# Redesigning a nanobody against a phosphotyrosine protein phosphatase

Our target was the phosphotyrosine protein phosphatase of *Leptospira koniambonensis*.

Target sequence: MKRFLFVCSMNRLRSPTAETIFSTIDGIDVRSAGTDKNAENPISADEIEWADCIIAMENRQRNILLKKFKSLLRDKRLIVLGIPDDYEYMDPELISILKVKMYPIFGIAV

Starting nanobody, numbered sequentially along the chain: QVQLVESGGGLVQAEGSLRLSCLVSGDTVSINVVGWYRQAPGKQREFVARITIGGRAYYADSVRGRFTISKDNSKKTLYLQMGSLQPEDTAVYYCRLYTPSEYWGQGTQVTVSS

This is the structural model for those sequences.
């Protein structure tokens, strides 16, 4: 069981969309969090320790994660997808982009 | 065409319990990601809890350990079991369906007396 943590700023739109669409995939476990202190699920050391792979939507989340949790991230895979904050929750275009970027990482044939 | 109707609010003494329900009706196929929010007089609406399609629950720090969110997909119903209630939990509680259109209920009043 491989553990993926999806991270955006507020944990309202992008990272919850990723959690929703990928929660049905056998062999992986997914969670989502936000880097903003006002996020619905603010990122924590516990979430980082839980994850095998951390998936940030933009470089700004990666930079915040590295600033706050540098030692915890030393042995973690950290990937930036480059998905801007332009989408509503479960936007079909966001879903398509997430699948294109994440399926190769999951090792799933399209 | 989607409606969310909250129920189960009321007056309860401090340290008491309430169970809120939210019935989702209309053209929805399922309740995938749903949550509860609350708004006290003169304050902004705040997040209380969310439950995901996989059944994982997220809670605001102020309610963690006291509140439990759950859902019943066959009944299209969302629940919030509230325990160890305190006066600061007094608010109108709203259920939310997480969709691109963001459907909200009309709210149910919870009042906790000391």
């Amino acid at each position: 069981m491989k553990r993926f943590l999806f991270v955006c700023s507020m944990n309202r739109l992008r990272s919850p969309t990723a959690e929703t669409i990928f929660s049905t995939i056998d062999g992986i476990d997914v969670r989502s969090a936000g880097t903003d202190k006002n996020a619905e699920n603010p990122i924590s050391a516990d979430e980082i320790e839980w994850a095998d792979c951390i998936i940030a939507m933009e470089n700004r989340q990666r930079n915040i994660l590295l600033k706050k949790f540098k030692s915890l991230l030393r042995d973690k895979r950290l990937i930036v997808l480059g998905i801007p904050d332009d989408y509503e929750y479960m936007d079909p275009e966001l879903i398509s982009i997430l699948k294109v970027k994440m399926y190769p990482i999951f090792g799933i044939a399209v | 065409q989607v409606q969310l109707v909250e129920s189960g609010g009321g007056l309860v003494q401090a340290e008491g319990s309430l169970r809120l329900s939210c019935l989702v009706s209309g053209d929805t196929v399922s309740i995938n990601v749903v949550g509860w929010y609350r708004q006290a007089p003169g304050k902004q609406r705040e997040f209380v809890a969310r439950i995901t399609i996989g059944g994982r629950a997220y809670y605001a720090d102020s309610v963690r350990g006291r509140f439990t969110i759950s859902k019943d997909n066959s009944k299209k119903t969302l629940y919030l079991q509230m325990g160890s209630l305190q006066p600061e939990d007094t608010a109108v509680y709203y259920c939310r369906l997480y969709t691109p259109s963001e459907y909200w209920g009309q709210g149910t009043q919870v009042t906790v007396s000391s």

The structures and binding effects that follow were all computed, and it would take experiments to confirm them.

## 1. Ile53Val/Pro100Arg

We began with two swaps in the binder's loops. Ile53, in CDR2, rested against the target's Thr20, and Pro100, in CDR3, against its Met90. With both swaps, predicted engagement was severely impaired, so the starting nanobody remained our working design. The mutant could not be placed reliably on the target, leaving no contacts to inspect. Perhaps charged arginine suited the greasy methionine poorly.

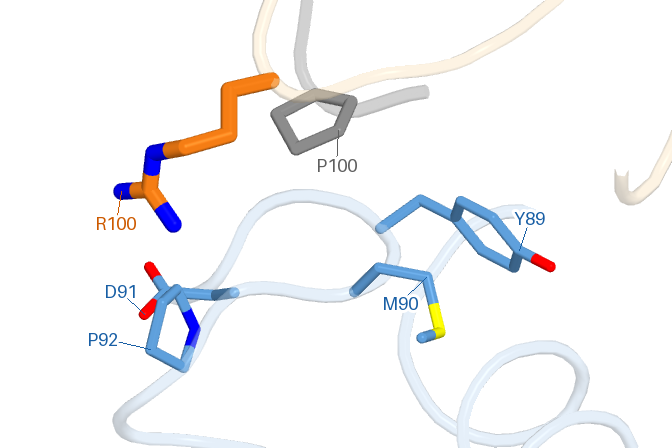
Pro100Arg overlaid on the earlier pose near target Met90, with the old side chain gray, the new one orange and target residues blue. In every panel, a dashed line is a polar contact in that particular model; only those that persist from model to model count as bonds in the text.

## 2. Tyr58Trp/Tyr98Phe

Next came two tyrosines. Tyr58, in CDR2, hydrogen-bonded to the target's Glu19 and Ser32 backbone while lying against Glu19 and Asn41. Tyr98, in CDR3, hydrogen-bonded to target Glu40 and leaned on Tyr89. This mutant was modelled as a far worse binder than the working design, with no dependable pose. Both positions stayed aromatic, so the lost hydroxyls or tryptophan's bulk may have been responsible.

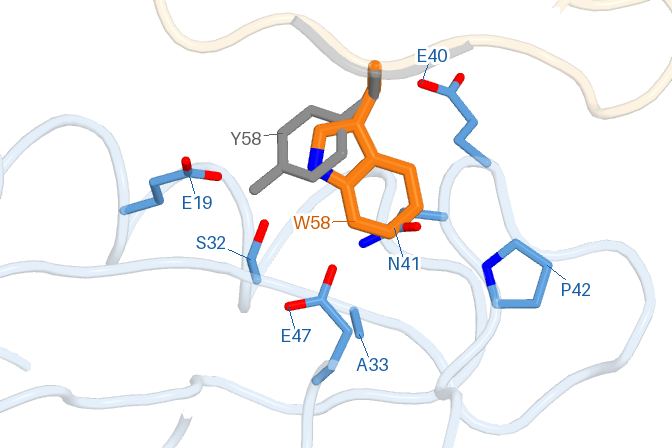
Tyr58Trp overlaid on the earlier pose, beside target Glu19, Ser32 and Asn41.

## 3. Arg50Gly/Thr52Leu

In CDR2, Arg50 formed a salt bridge with the target's Glu40 and hydrogen-bonded to its Asn11, both side chain and backbone. The binder's Thr52 only grazed target Glu19. With these swaps in place, the binder was predicted to fall far short of the working design. Its position became uncertain, plausibly because glycine could replace none of arginine's polar links.

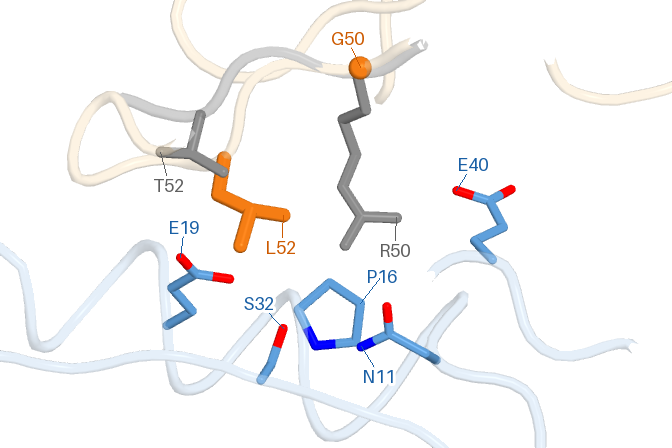
Arg50Gly/Thr52Leu on the earlier pose, with target Asn11, Glu19 and Glu40.

## 4. Pro100Ile/Ser101Thr

Back in CDR3, Pro100 touched the target's Met90, while Ser101 had no lasting partner. According to the model, this pair likely enhanced binding, and it became the working design.

Ile100 still met Met90, and Thr101 still made no steady contact. Elsewhere, binder Arg56 gained a salt bridge to target Glu47, and binder Val33 lost touch with target Tyr89. Isoleucine may have fitted the methionine better or freed the loop's backbone, though neither swap was tested alone.

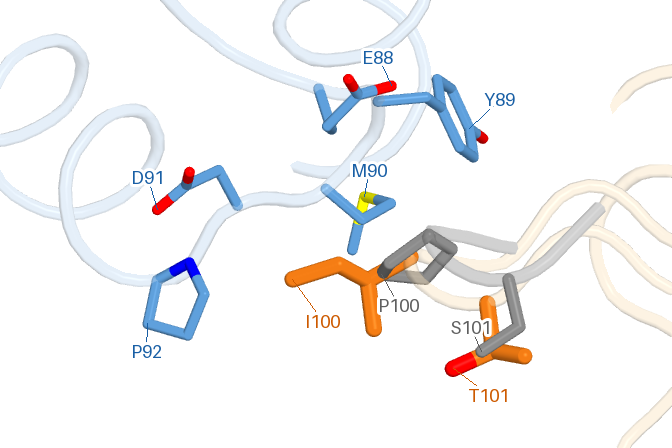
Pro100Ile/Ser101Thr beside target residues Glu88 to Pro92.

## 5. Arg56Tyr/Ile100Arg

Arg56, in CDR2, bridged to the target's Glu47 while pressing against its like-charged Arg31. The binder's Ile100 lay on target Met90. Once the binder took on these swaps, its expected engagement fell sharply, and no trustworthy pose emerged. Any relief from charge repulsion was perhaps outweighed by losing the bridge or putting a charge beside methionine.

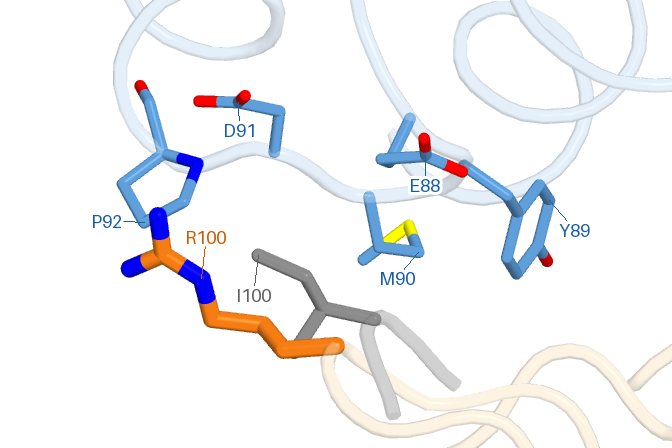
Ile100Arg on the earlier pose, near target Tyr89, Met90 and Asp91.

## 6. Arg50Lys/Thr99Val

The binder's Arg50 held target Asn11 and Glu40, whereas Thr99, in CDR3, merely brushed target Tyr89. The mutant was computed to be a much poorer binder than the working design and could not be confidently positioned. Lysine kept the positive charge, so arginine's reach and branched hydrogen-bonding head may have mattered, although the valine could also have contributed.

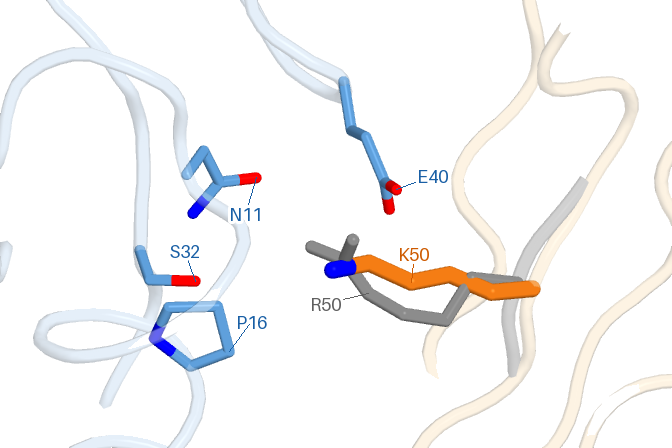
Arg50Lys on the earlier pose, with target Asn11 and Glu40.

## 7. Arg56Tyr/Thr99Gln

Here the tyrosine swap returned with a different companion. Binder Arg56 had contacted target Arg31 and Glu47, and binder Thr99 had skimmed target Tyr89. So changed, the binder appeared in the prediction to underperform the working design badly, without a settled pose. A second loss with Arg56Tyr cast suspicion on that swap without isolating it.

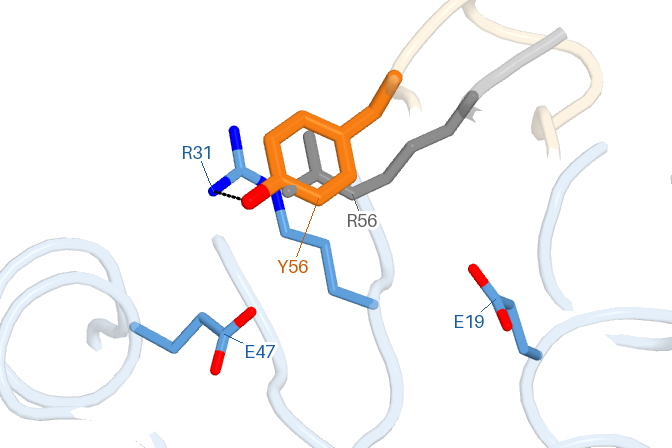
Arg56Tyr with target Glu19, Arg31 and Glu47.

## 8. Arg50Leu/Arg56Ile

Now both CDR2 arginines became hydrophobic. Arg50 had engaged the target's Asn11 and Glu40, and Arg56 its Arg31 and Glu47. The model indicated greatly diminished binding and offered no reliable arrangement. The likely reason was that hydrocarbon side chains could supply neither salt bridges nor hydrogen bonds to this polar surface.

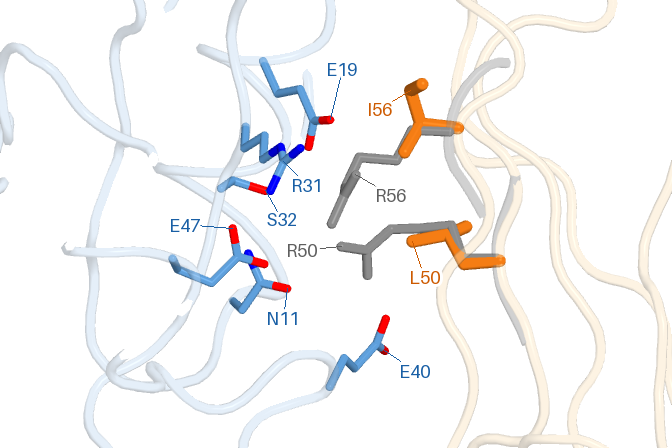
Arg50Leu/Arg56Ile on the earlier pose, among target Asn11, Arg31, Glu40 and Glu47.

## 9. Arg50Phe/Arg56Lys

The same binder arginines, paired with target Glu40 and Glu47 respectively, gave way to an aromatic ring and another cation. Engagement was predicted to be heavily impaired, and the pose was unresolved. Lysine preserved the charge at 56, but phenylalanine presumably could not take over the polar work at 50.

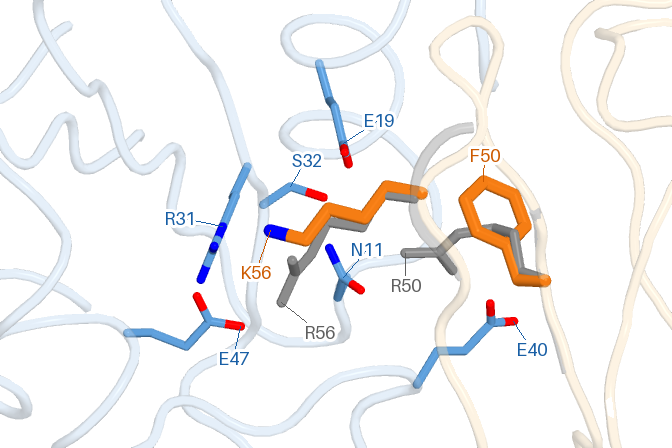
Arg50Phe/Arg56Lys on the earlier pose, among target Asn11, Arg31, Glu40 and Glu47.

## 10. Ile53Val/Ile100Tyr

Two binder isoleucines changed next: Ile53, against target Thr20, and Ile100, against target Met90. This mutant was a better predicted binder than the working design and replaced it.

Val53 kept target Thr20 and added Ser23, while Tyr100 spread across the target's Glu88, Met90, Asp91 and Pro92. A broad ring with a polar tip plausibly suited this partly greasy, partly acidic loop, though either swap could have helped. Ile53Val had also appeared in our first mutant, which pointed to arginine as the likelier trouble there.

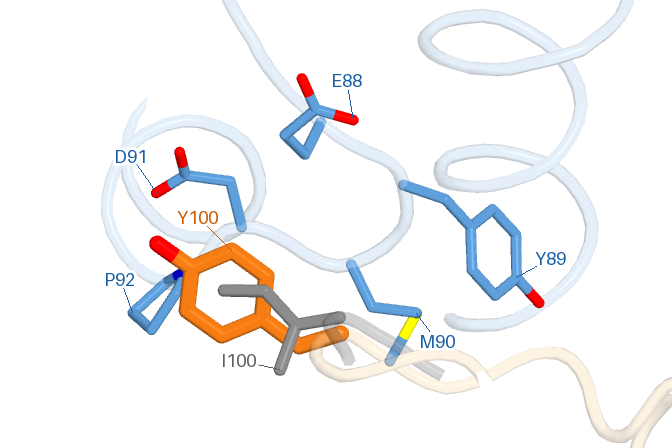
Ile100Tyr with target Glu88, Met90, Asp91 and Pro92.

## 11. Gly54Val/Thr99Ser

Gly54, in CDR2, had no stable contact, and the binder's Thr99 scarcely reached target Tyr89. With these swaps in place, the binder was predicted to outbind the working design, so both were carried forward. Val54 now nestled against target Ser23, while Ser99 remained marginal. The added packing seemed the simplest explanation, although serine's share could not be separated.

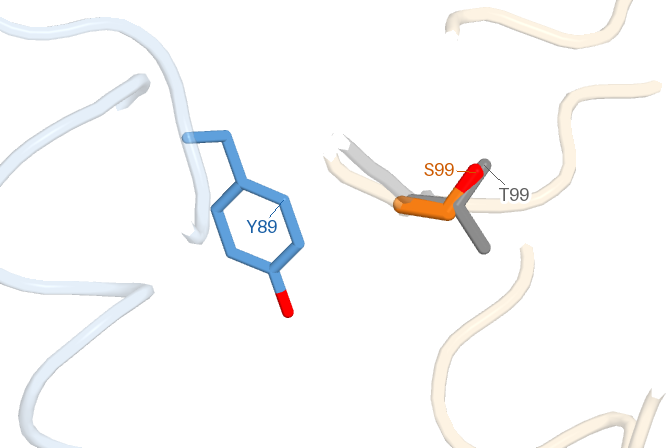
Thr99Ser beside target Tyr89.

## 12. Tyr59Asp/Tyr100Phe

Tyr59, in CDR2, lightly touched target Glu40, and the binder's Tyr100 covered the target loop around Met90. From what the model said, binding likely dropped steeply, and no clear pose remained. Aspartate may have repelled Glu40, or the acidic loop may have favored tyrosine's hydroxyl.

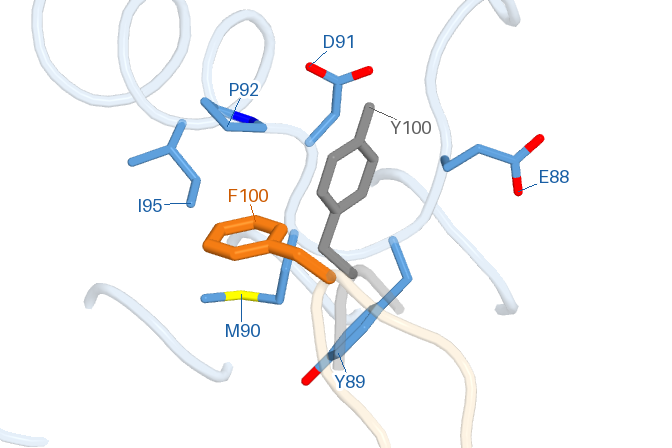
Tyr100Phe on the earlier pose, near target Glu88 to Pro92 and Ile95.

## 13. Val33Tyr/Arg96Leu

Val33, in CDR1, sat against target Thr20, and Arg96, in CDR3, by now made only glancing contact with target Glu40. Taking on this pair was expected to impair engagement greatly, and the binder's placement was uncertain. Tyrosine might have crowded a space sized for valine, while leucine removed a positive charge near the glutamate.

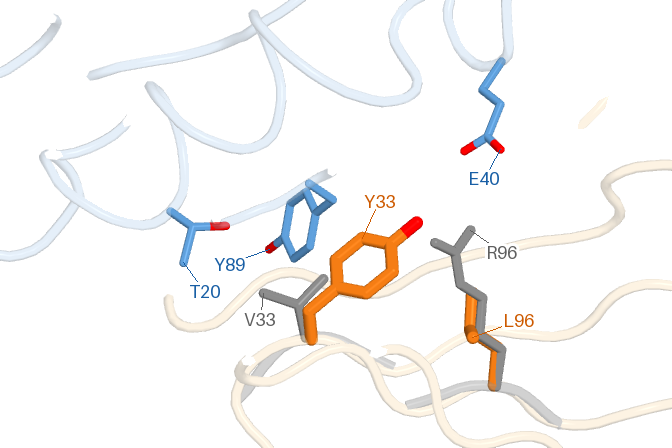
Val33Tyr/Arg96Leu on the earlier pose, with target Thr20, Glu40 and Tyr89.

## 14. Arg50Met/Tyr100Gly

The binder's Arg50 gripped target Asn11 and Glu40, and its Tyr100 lay along the target's Met90 loop. The mutant was modelled as a far weaker binder than the working design, lacking a credible pose. Methionine offered length without charge, and glycine no side chain, so both patches probably suffered.

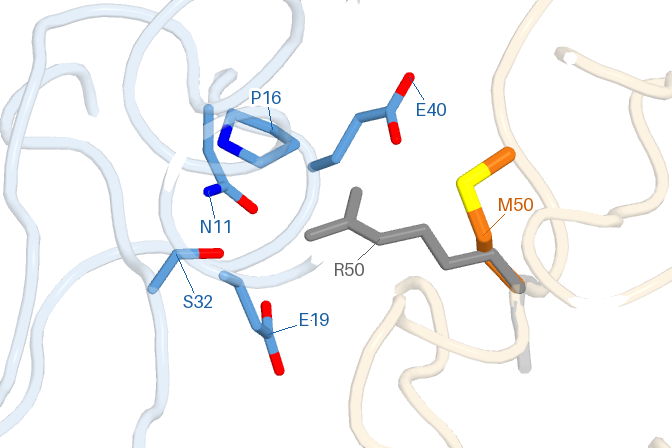
Arg50Met on the earlier pose, near target Asn11 and Glu40.

## 15. Tyr98Gly/Tyr100Phe

Within CDR3, Tyr98 hydrogen-bonded to the target's Glu40 and rested on its Tyr89, while Tyr100 contacted the target's Met90 loop. With both replaced, the binder was computed to trail the working design by a wide margin. No firm pose emerged. Losing Tyr98's ring and hydroxyl was a plausible cause, but Tyr100Phe had now featured in two losses.

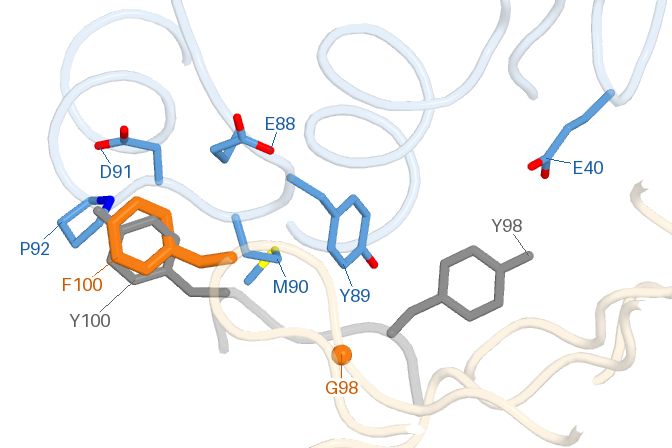
Tyr98Gly/Tyr100Phe on the earlier pose, with target Glu40, Tyr89 and Met90.

## 16. Arg50His/Tyr58Trp

In CDR2, Arg50 linked to target Asn11 and Glu40, and Tyr58 to target Glu19, Ser32 and Asn41. The model suggested much diminished binding and could not settle on a complex. Histidine, shorter and mostly neutral, probably could not sustain the salt bridge, and tryptophan lacked tyrosine's hydroxyl.

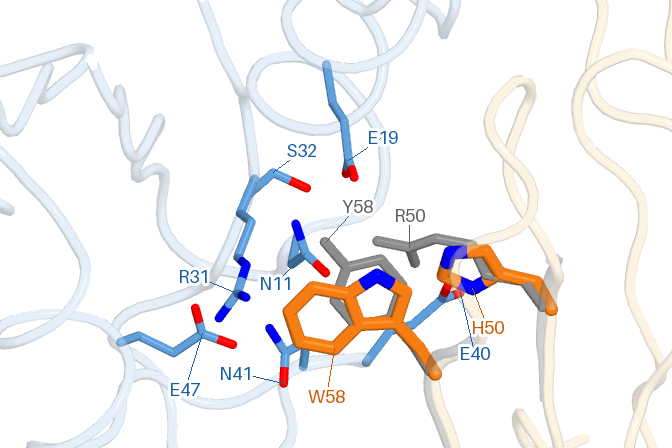
Arg50His/Tyr58Trp on the earlier pose, among target Asn11, Glu19, Ser32 and Glu40.

## 17. Val54Thr/Tyr100Arg

The binder's Val54 touched target Ser23, and its Tyr100 spanned the target's Met90 loop. With these swaps, predicted engagement was strongly impaired, leaving no reliable pose. Threonine's part was unclear, but every mutant with Arg100 had fared badly, suggesting that this loop rewarded packing more than positive charge despite its acidic residues.

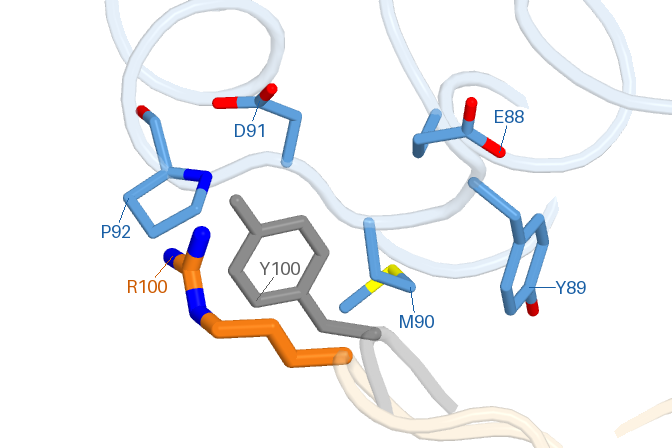
Tyr100Arg on the earlier pose, beside target Glu88, Met90 and Asp91.

## What this target wants from a binder

The best design was mutant 11, which carried Ile53Val/Gly54Val/Thr99Ser/Pro100Tyr/Ser101Thr relative to the start. It had a confidently modelled interface and was predicted to bind far better than the starting nanobody.

Final sequence: QVQLVESGGGLVQAEGSLRLSCLVSGDTVSINVVGWYRQAPGKQREFVARITVVGRAYYADSVRGRFTISKDNSKKTLYLQMGSLQPEDTAVYYCRLYSYTEYWGQGTQVTVSS

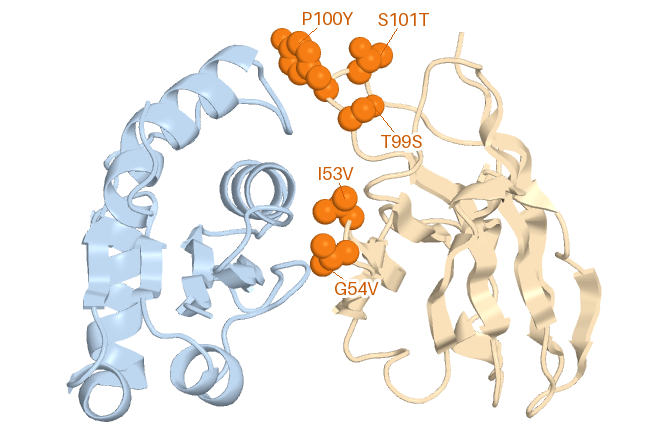
The final complex, with the target pale blue, the binder pale orange and side chains that differ from the start as orange spheres.

So what did the predictions favor? First, they favored surrounding the target's Glu40 with a salt bridge from binder Arg50, hydrogen bonds from Tyr98 and framework Tyr37, and packing from framework Phe47. Arg50 also held target Asn11, while binder Tyr58 hydrogen-bonded to target Glu19 and Ser32. The binder's Arg56 stayed against target Arg31, although its bridge to Glu47 was gone, so the final contacts did not explain a preference for arginine there.

Second, they favored uncharged packing: compact valines at binder positions 33 and 54, against target Thr20 and Ser23, and tyrosine at 100 across the target's Met90 loop.

They disfavored mutants that replaced the binder's Arg50, Arg56, Tyr58 or Tyr98, even conservatively, or put arginine, glycine or phenylalanine at 100. Bulk at 33 and an acid at 59 each appeared in one large loss. Because every swap came paired with another, each of these preferences remained an inference.